# Shaping a minibinder against PhoU

The surface of PhoU that this binder covers is mostly helical, with a short loop at one edge and hydrophobic side chains lying among acidic and basic ones. The target is the phosphate-specific transport system accessory protein from Planctomycetota, and the binder is a 63-residue miniprotein with two helices. Every structure and every effect on binding described here comes from computation, not from laboratory measurement.

Target sequence: MSIHMHREIDHLKTSLLELCGTVEEQLSDAVRAVLDRDPNLADQVERQDQAIDRKEIEIEEAALKLLALYQPVALDLRFVIAFIKINNDLERIGDLAVNIARKARTLSQCEPIRLPIDVDAMWRNVKAMIRDSVDSLVQTNAELAADVCRRDEIVDRQKRDFRIAIEKLIAARPEAVQPLLQYLAVSRNLERAADHATNIAEDVIYLVQGQIPRHQASGKE

Starting binder sequence: SRRRRRRRRLRRRLRRLRKISKPMFLKHLAAADDAGDPEEVRRVFADYLAILKFLDFLFVRRR

Predicted starting complex, target first:
């Protein structure tokens, strides 16, 4: 019985990793649509979001069926509960890709403006945080999760630097306020994705640290 | 209001998971009680309280 449940848990883990990959691709495409000012790629990101929504629902249903069938306890129950919550957080990150794609479409309708900010470098940091946060759950690796939490400061600093640069550019070129506000919104959505990755990592730390060995007078098993 | 809708969904999910957890707890408690094992009864209670605390952490307490 326990072998069958753990096979189902492994299947859930595989499905979550697949969803994570799809969410990363959506964010990557949204960022690329911003950088290239590509409205067709932005439209593709928006159309593809339904697949993320459907996949999240399928994964949650499989997790709820696992709870109903096997009625797990202790560590296994905590894992499946955390898994359900983290699955929802990934869908939330997918929503942020759609927000960024909408900004890319608006930017494609504006006059191009050269920015001294590296949106792609910020995205690369966020991508690593998302991937590592999900890996930390799948591997039950609190040390990896703690590393994700430490890296959030880097993204916070990048967001602050973007805001300062954009504020200076608005002051220097007020006629460009509309496209500059879109870039600011892109940075805020990327920072929100990093916040979700940090929340995922915190959930994993609590999950793992709550795995206290049972010390009963009669029985270690 | 997006934040308000998000909070409402999280609270509904919390209630759903609590509703799932309680019958499982009662079933395990009954089995431990039927076995006449008071140490297992105490362990089942402790596990249930830990699950409720974990649910609150996951779904209620946010930075």
């Amino acid at each position: 019985m326990s072998i069958h449940m753990h096979r189902e848990i492994d299947h859930l883990k595989t499905s979550l990793l697949e969803l994570c990959g799809t969410v990363e691709e959506q964010l990557s495409d949204a960022v690329r649509a911003v950088l290239d000012r590509d409205p067709n790629l932005a439209d593709q990101v928006e159309r593809q979001d339904q697949a993320i929504d459907r996949k999240e629902i399928e994964i949650e249903e499989a997790a709820l069926k696992l709870l109903a069938l096997y009625q797990p306890v202790a560590l296994d129950l905590r894992f499946v509960i955390a898994f359900i919550k983290i699955n929802n957080d990934l869908e939330r990150i997918g929503d942020l890709a759609v927000n960024i794609a909408r900004k890319a479409r608006t930017l494609s309708q504006c006059e191009p403006i050269r920015l001294p900010i590296d949106v792609d470098a910020m995205w690369r940091n966020v991508k690593a945080m998302i991937r590592d946060s999900v890996d930390s759950l799948v591997q039950t690796n609190a040390e990896l999760a703690a590393d994700v939490c430490r890296r959030d400061e880097i993204v916070d600093r990048q967001k602050r630097d973007f805001r300062i640069a954009i504020e200076k550019l608005i002051a220097a070129r007020p006629e460009a306020v509309q496209p500059l506000l879109q870039y600011l919104a892109v940075s805020r959505n990327l920072e929100r994705a990093a916040d979700h990755a940090t929340n995922i990592a915190e959930d994993v730390i609590y999950l793992v640290q709550g795995q206290i060995p049972r010390h009963q007078a009669s029985g270690k098993e | 209001s997006r934040r308000r809708r998000r909070r409402r969904r999280l609270r509904r999910r919390l209630r759903r998971l609590r509703k799932i957890s309680k019958p499982m707890f009662l079933k395990h408690l009954a089995a431990a009680d039927d076995a006449g094992d008071p140490e297992e009864v105490r362990r089942v209670f402790a596990d249930y309280l830990a699950i409720l605390k974990f649910l609150d952490f996951l779904f209620v307490r946010r930075r």

Each trial makes its mutations in the running best, which at first is the starting binder.

## The binder's helices and the target's loop

What is your verdict on Leu49Arg: a help, a hindrance, or neither for binding?

Neither, the prediction suggests, and the running best stands. Position 49, in the binder's second helix, makes no lasting contact with the target as leucine or as arginine, so the new charge apparently has nothing to act on.

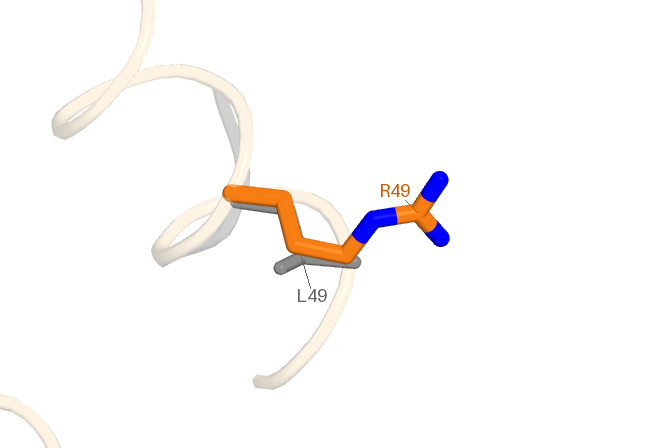
Leu49Arg, with the old side chain gray and the new one orange; target residues, blue in these close-ups, are here too distant to draw. These views use one predicted model apiece and draw its polar contacts as dashes; the text counts only contacts that most of the models share.

Do Lys27Leu and His28Asn together strengthen the binder's hold?

No, predicted binding gets weaker, and both are dropped. Binder Lys27 hydrogen-bonds to Gln71 in the target's loop, while binder His28 rests against Val73 of that loop. The variant cannot be placed reliably. Leucine's side chain cannot hydrogen-bond and asparagine offers less surface than histidine, so either could be responsible.

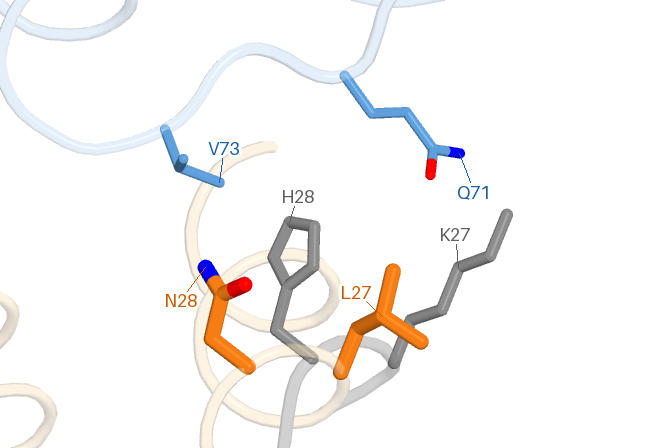
Lys27Leu and His28Asn with target Gln71 and Val73.

Would Arg6Tyr with Met24Ile make the binder better?

Probably, yes: predicted binding improves, and this becomes the running best. Binder Arg6 lies against target Arg92, another positive side chain. Tyrosine keeps that packing without the charge and adds a hydrogen bond to target Asp89. At position 24, isoleucine keeps methionine's contact with target Gln71 but loses target Leu77. The tyrosine offers the more obvious explanation, although neither mutation is tested alone.

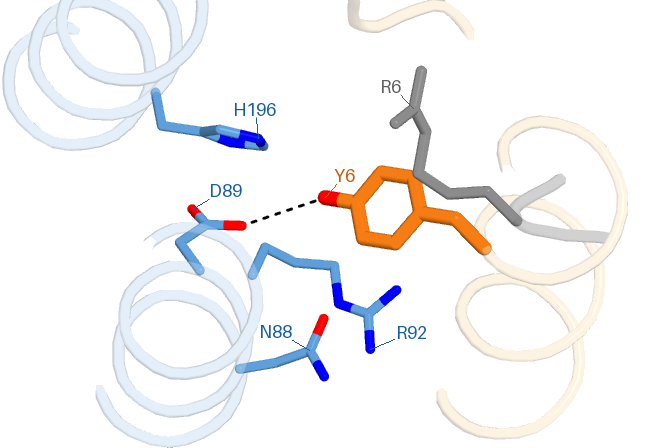
Arg6Tyr with target Asn88, Asp89, Arg92 and His196.

## Around target Ile81 and along the second helix

How would you summarise the binding consequence of Leu17Val with Arg62Asn?

Reduced binding is predicted, so neither is kept. Both leucine and valine at position 17 touch target Ile81. Arg62, in the binder's tail, sits near the like charge of target Lys85, but forms salt bridges with target Glu202 and Asp203 and a hydrogen bond to the backbone of target Asn199. Asparagine holds none of these. Binder Arg63 takes over the backbone bond, leaving the lost salt bridges as a plausible cause, though the smaller valine may contribute.

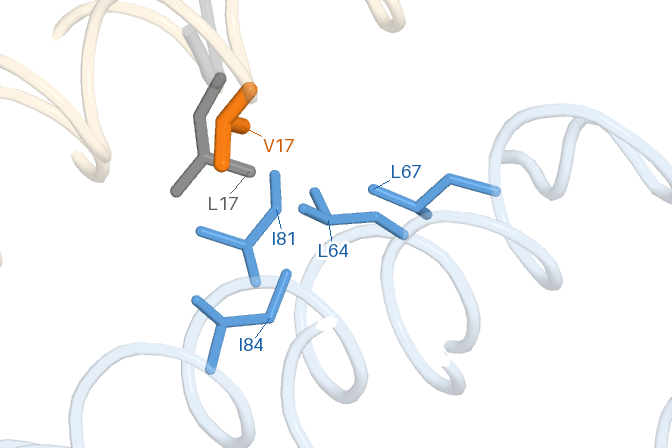
Leu17Val with target Leu64, Leu67, Ile81 and Ile84.

Would Asp47Ser hurt how this binder sticks to the target?

Yes, it is predicted to hurt badly, and the aspartate stays. Binder Asp47 has no persistent partner on the target in the running best, yet with serine there the binder has no dependable placement. The contacts do not explain this result.

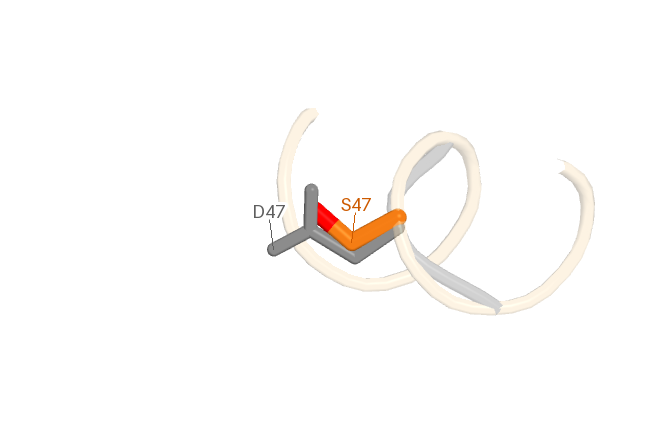
Asp47Ser laid onto the earlier design's pose, with no target residue near enough to draw.

Is Leu55Val a help, a hindrance, or neither?

A hindrance to predicted binding, so leucine remains. Either side chain touches target Ile81, but with valine the neighbouring binder Phe54 loses its own contact with that residue. Valine is shorter and branches next to the backbone, which may loosen the local packing.

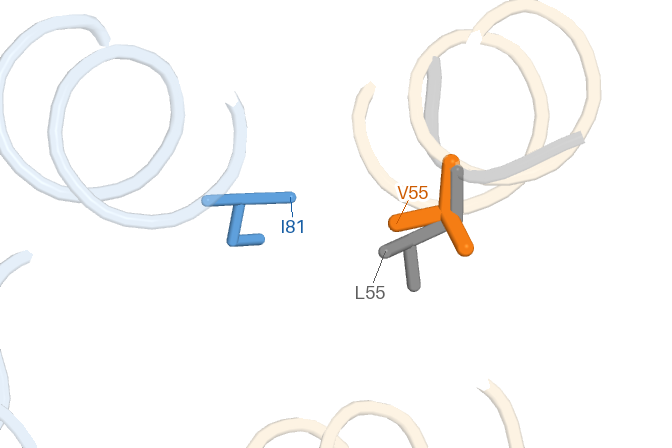
Leu55Val with target Ile81.

## The binder's two ends

Do Arg2Tyr and Tyr6Leu strengthen the hold on the target?

No, modelled binding stays roughly where it is, as does the running best. Binder Arg2 sits near the like charge of target Arg102, whereas tyrosine lies against target Leu96 and Arg192 and hydrogen-bonds to target His196. At position 6, leucine touches target Arg92 and His196 but gives up the hydrogen bond to target Asp89. A gain at one position may offset a loss at the other.

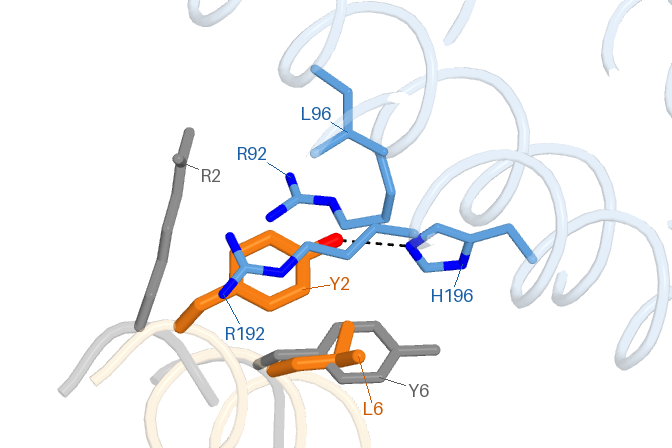
Arg2Tyr and Tyr6Leu, the old binder laid onto the new pose, with target Arg92, Leu96, Arg192 and His196.

Would Phe57Asn make the binder better?

Probably not; it looks far worse in the prediction and is discarded. The ring of binder Phe57 spreads across target Glu202, Asp203, Tyr206 and Pro213, a reminder that even acidic residues offer carbon atoms to pack against. With asparagine, no convincing bound arrangement emerges. A small polar amide probably cannot replace that broad surface.

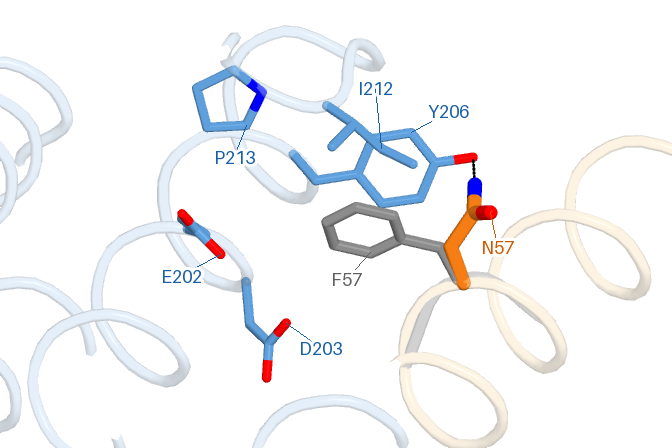
Phe57Asn with target Glu202, Asp203, Tyr206, Ile212 and Pro213.

## The surface around target Arg78

What, in brief, is the binding consequence of Ile51Thr?

Enhanced binding is predicted, and the mutation joins the running best. Binder Ile51 rests on target Leu77 and Arg78. Threonine preserves both contacts and adds a hydrogen bond to the arginine. Elsewhere, binder Asp47 comes against target Ala74, while binder Phe54 loses target Ile81. Threonine seems to suit this partly polar site because it pairs a methyl group for packing with a hydroxyl for bonding.

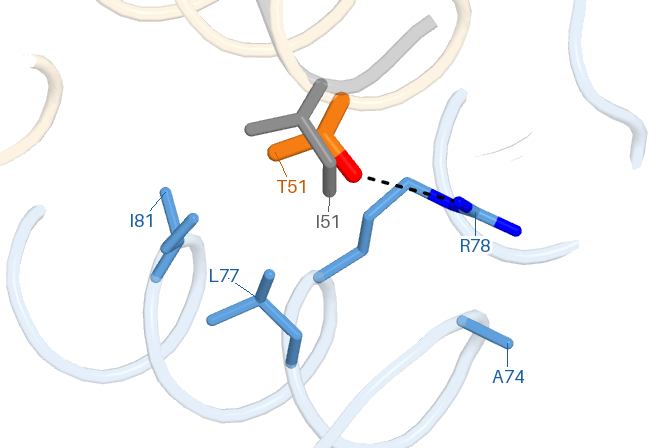
Ile51Thr with target Ala74, Leu77, Arg78 and Ile81.

Would Asp47Pro with Phe54Glu hurt how the binder sticks?

Yes, the predicted damage is severe, and neither goes forward. Binder Asp47 touches target Ala74, and binder Phe54 nestles among target Arg78, Ala82, Tyr206 and Leu207. The variant's position on the target is uncertain. Proline can disrupt a helix, and glutamate would bring a charge into largely hydrophobic surroundings, so either or both could be at fault.

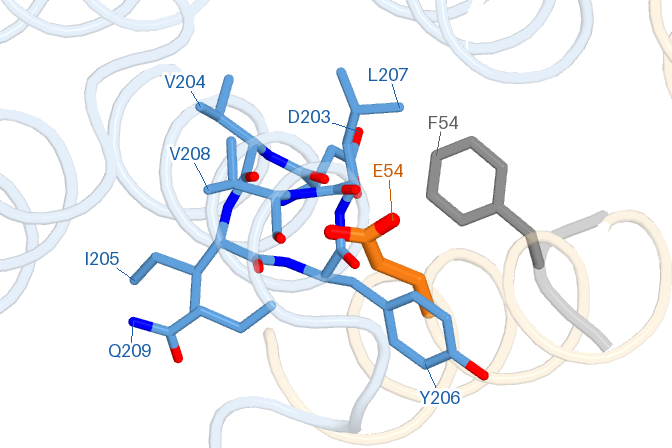
Phe54Glu laid onto the earlier design's pose, with target Asp203 through Gln209, including Tyr206 and Leu207.

What is your verdict on Leu55Val with Leu58Ile: help, hindrance, or neither?

A large hindrance, as computed, so both leucines stay. Position 55 still meets target Ile81. At position 58, isoleucine keeps leucine's contacts with target Ile81, Lys85 and Asp203 and adds target Ala82. However, the binder shifts, and its Arg62 no longer lies against target Asn199. Leu55Val is already unfavourable alone, and a second side chain branching near the backbone may further disturb how the helix sits.

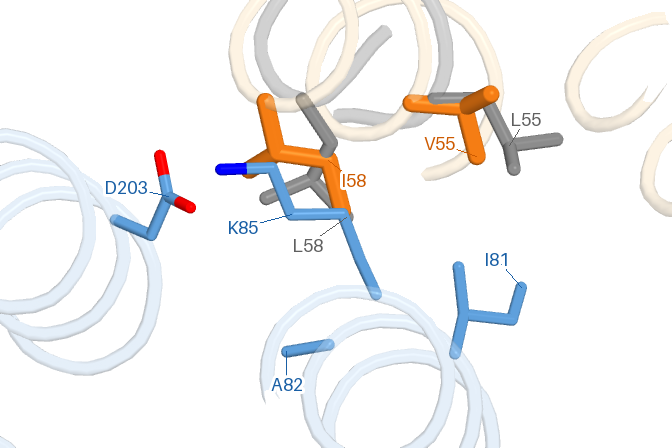
Leu55Val and Leu58Ile with target Ile81, Ala82, Lys85 and Asp203.

Do Leu10Arg and Ala50Phe tighten the binder's grip?

No, predicted binding is about the same, and the running best is unchanged. Binder Ala50 only grazes target Arg78, whereas phenylalanine packs against it and reaches target Tyr206 and Gly210. Binder Leu10 just brushes target Asn88, and arginine there puts a positive charge near target Arg92. Among other changes, binder Asp47 gains a salt bridge to target Arg78 and binder Thr51 loses target Leu77. Repulsion may cancel the benefit of the added packing.

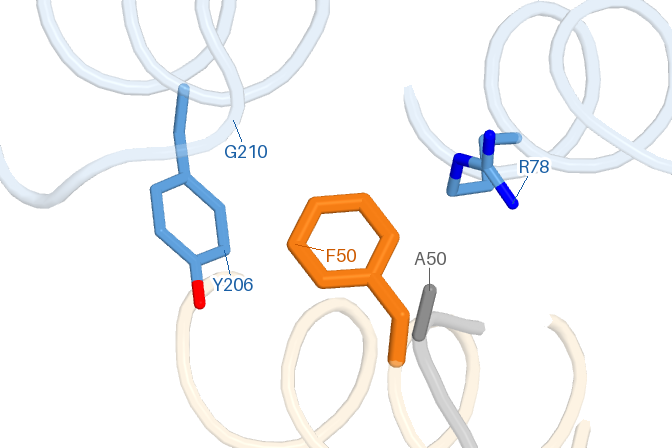
Ala50Phe with target Arg78, Tyr206 and Gly210.

Would Arg13Met with Phe54Leu make the binder better?

Probably, yes: computed binding improves, and both enter the running best. Binder Arg13 forms salt bridges with target Glu56 and Glu60, while methionine instead lies against target Glu60, Leu64 and Ile84. Binder Arg9 takes over both glutamates, so hydrophobic packing may be gained without leaving those charges unpaired. At position 54, leucine keeps target Arg78, Tyr206 and Leu207 and trades target Ala82 for Ile81. Binder Arg2 also gains a salt bridge to target Asp95, while binder Arg62 loses its bridge to target Glu202. The credit cannot be divided between the mutations.

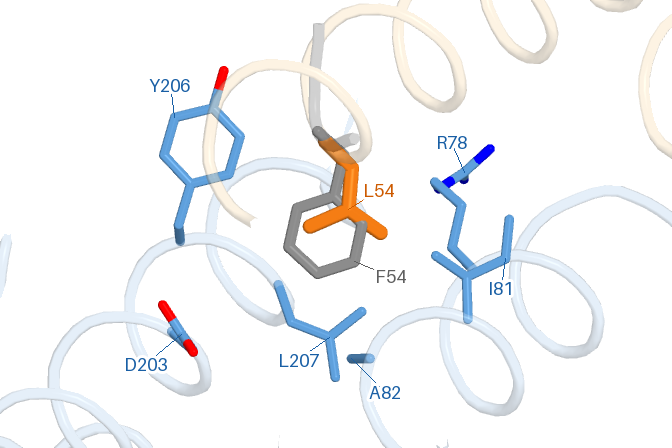
Phe54Leu with target Arg78, Ile81, Ala82, Asp203, Tyr206 and Leu207.

## The rim of the interface and beyond

How would you sum up the effect of Asp33Leu on binding?

Essentially unaltered binding is expected, and the mutation is not adopted. Neither aspartate nor leucine at this position in the binder's first helix engages the target consistently, which probably explains why so large a chemical change matters so little.

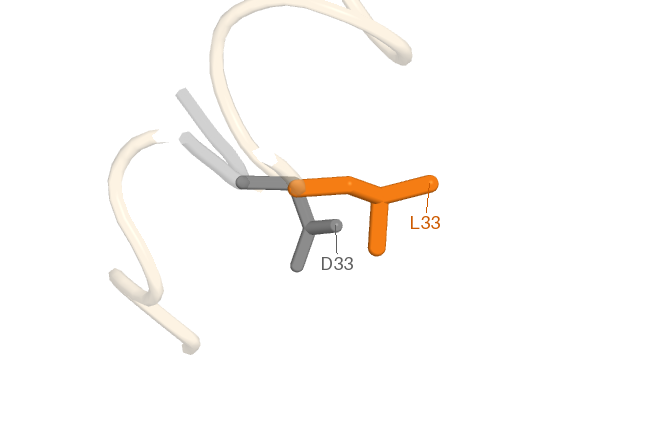
Asp33Leu, with no target residue close enough to show.

Would Arg2Lys hurt how the binder sticks?

No, the prediction shows no real effect, and arginine is retained. Binder Arg2 forms a salt bridge with target Asp95, whereas lysine ends up near the like charge of target Arg102. That exchange sounds costly, so the result suggests that this bridge at the tip of the helix contributes little.

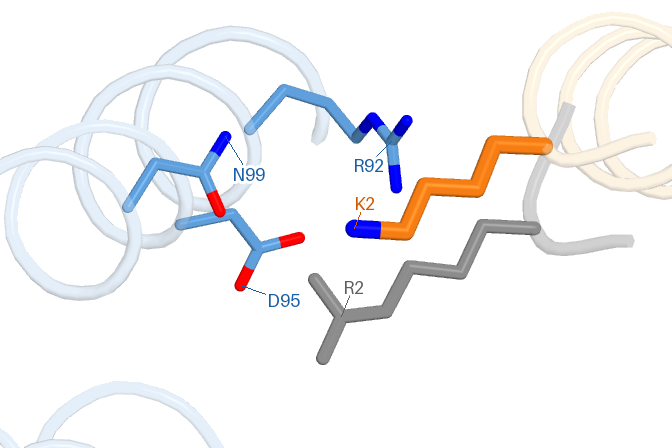
Arg2Lys with target Arg92, Asp95 and Asn99.

Is Asp47Ser with Phe59Tyr a help, a hindrance, or neither?

A hindrance, by prediction, and both are set aside. Binder Asp47 now touches target Ala74 and holds target Arg78 through a salt bridge and a backbone hydrogen bond. Serine meets target Gln71 instead. Either ring at position 59 lies against target Lys85. The binder shifts: its Tyr6 leaves target Asp89 and Arg92 for Asn199, and its Arg2 loses target Asp95. Given how Asp47Ser fares alone, serine is the likelier cause, though the part played by Phe59Tyr is unknown.

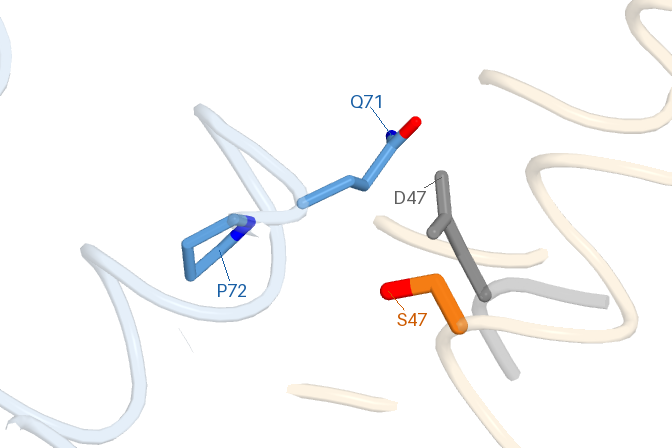
Asp47Ser, the old binder laid onto the new pose, with target Gln71 and Pro72.

Does Ala46Arg strengthen the hold on the target?

No, modelled binding hardly moves, and alanine stays. Neither side chain at position 46 settles against the target. In the binder's tail, Arg62 moves away from the like charge of target Lys85 and Arg63 loses its salt bridge to target Glu202, changes that may balance out.

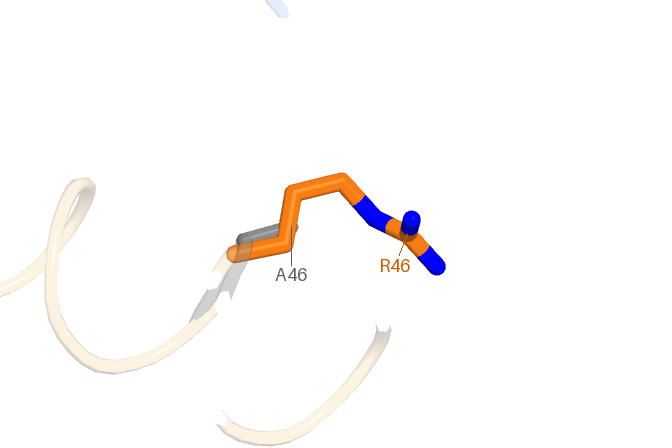
Ala46Arg, with no target residue within drawing range.

Would Ile20Val with Asp47Ser make the binder better?

Probably not; predicted binding is far worse, and the running best stands. Binder Ile20 rests on target Leu67, and binder Asp47 engages target Ala74 and Arg78. The variant yields no trustworthy pose. Valine may reach the leucine less well, but Asp47Ser alone is very damaging in an earlier trial and could account for this loss too.

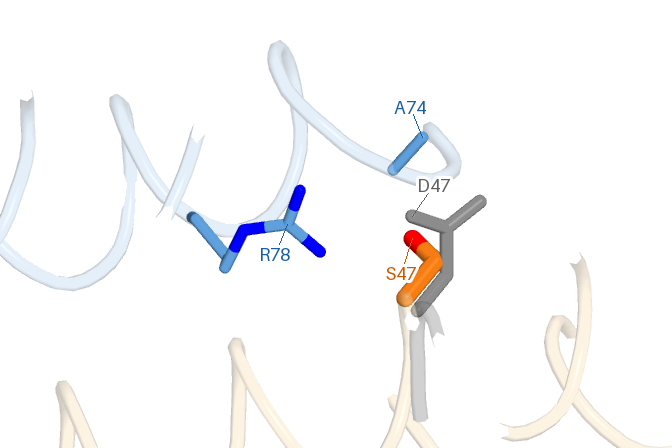
Asp47Ser laid onto the earlier design's pose, with target Ala74 and Arg78.

## The whole interface

The best design overall carries Arg6Tyr, Arg13Met, Met24Ile, Ile51Thr and Phe54Leu. It is predicted to bind far better than the starting binder, and its interface is modelled with confidence.

Final binder sequence: SRRRRYRRRLRRMLRRLRKISKPIFLKHLAAADDAGDPEEVRRVFADYLATLKLLDFLFVRRR

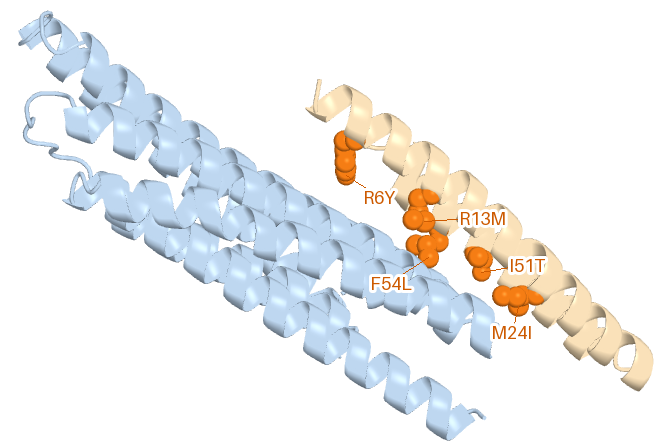
The final complex, with the target pale blue, the binder pale orange and the side chains that differ from the start as orange spheres.

The predictions favour a binder whose second helix lays hydrophobic side chains across target Ile81, Ala82, Tyr206 and Leu207, with leucines at positions 54, 55 and 58 and a broad ring at 57. Beside this patch, target Arg78 is best served by polar partners: threonine at binder position 51, which improves the prediction on its own, and aspartate at 47, whose replacement always accompanies a decline.

On the first helix, the favoured design places tyrosine at 6 against target Asp89 and Arg92, methionine at 13 against target Leu64 and Ile84, and arginine at 9 beside target Glu56 and Glu60. It also keeps binder Lys27 and His28 by the target's loop and binder Arg62 facing target Asp203. These preferences are less certain, since they rest on paired mutations or on contacts alone.

The predictions argue against valine at 55, especially with isoleucine at 58, against asparagine at 57 or serine at 47, and against combining proline at 47 with glutamate at 54. The mutations tried at binder positions 2, 33, 46 and 49 bring no expected gain, and extra contacts do not by themselves make a better design.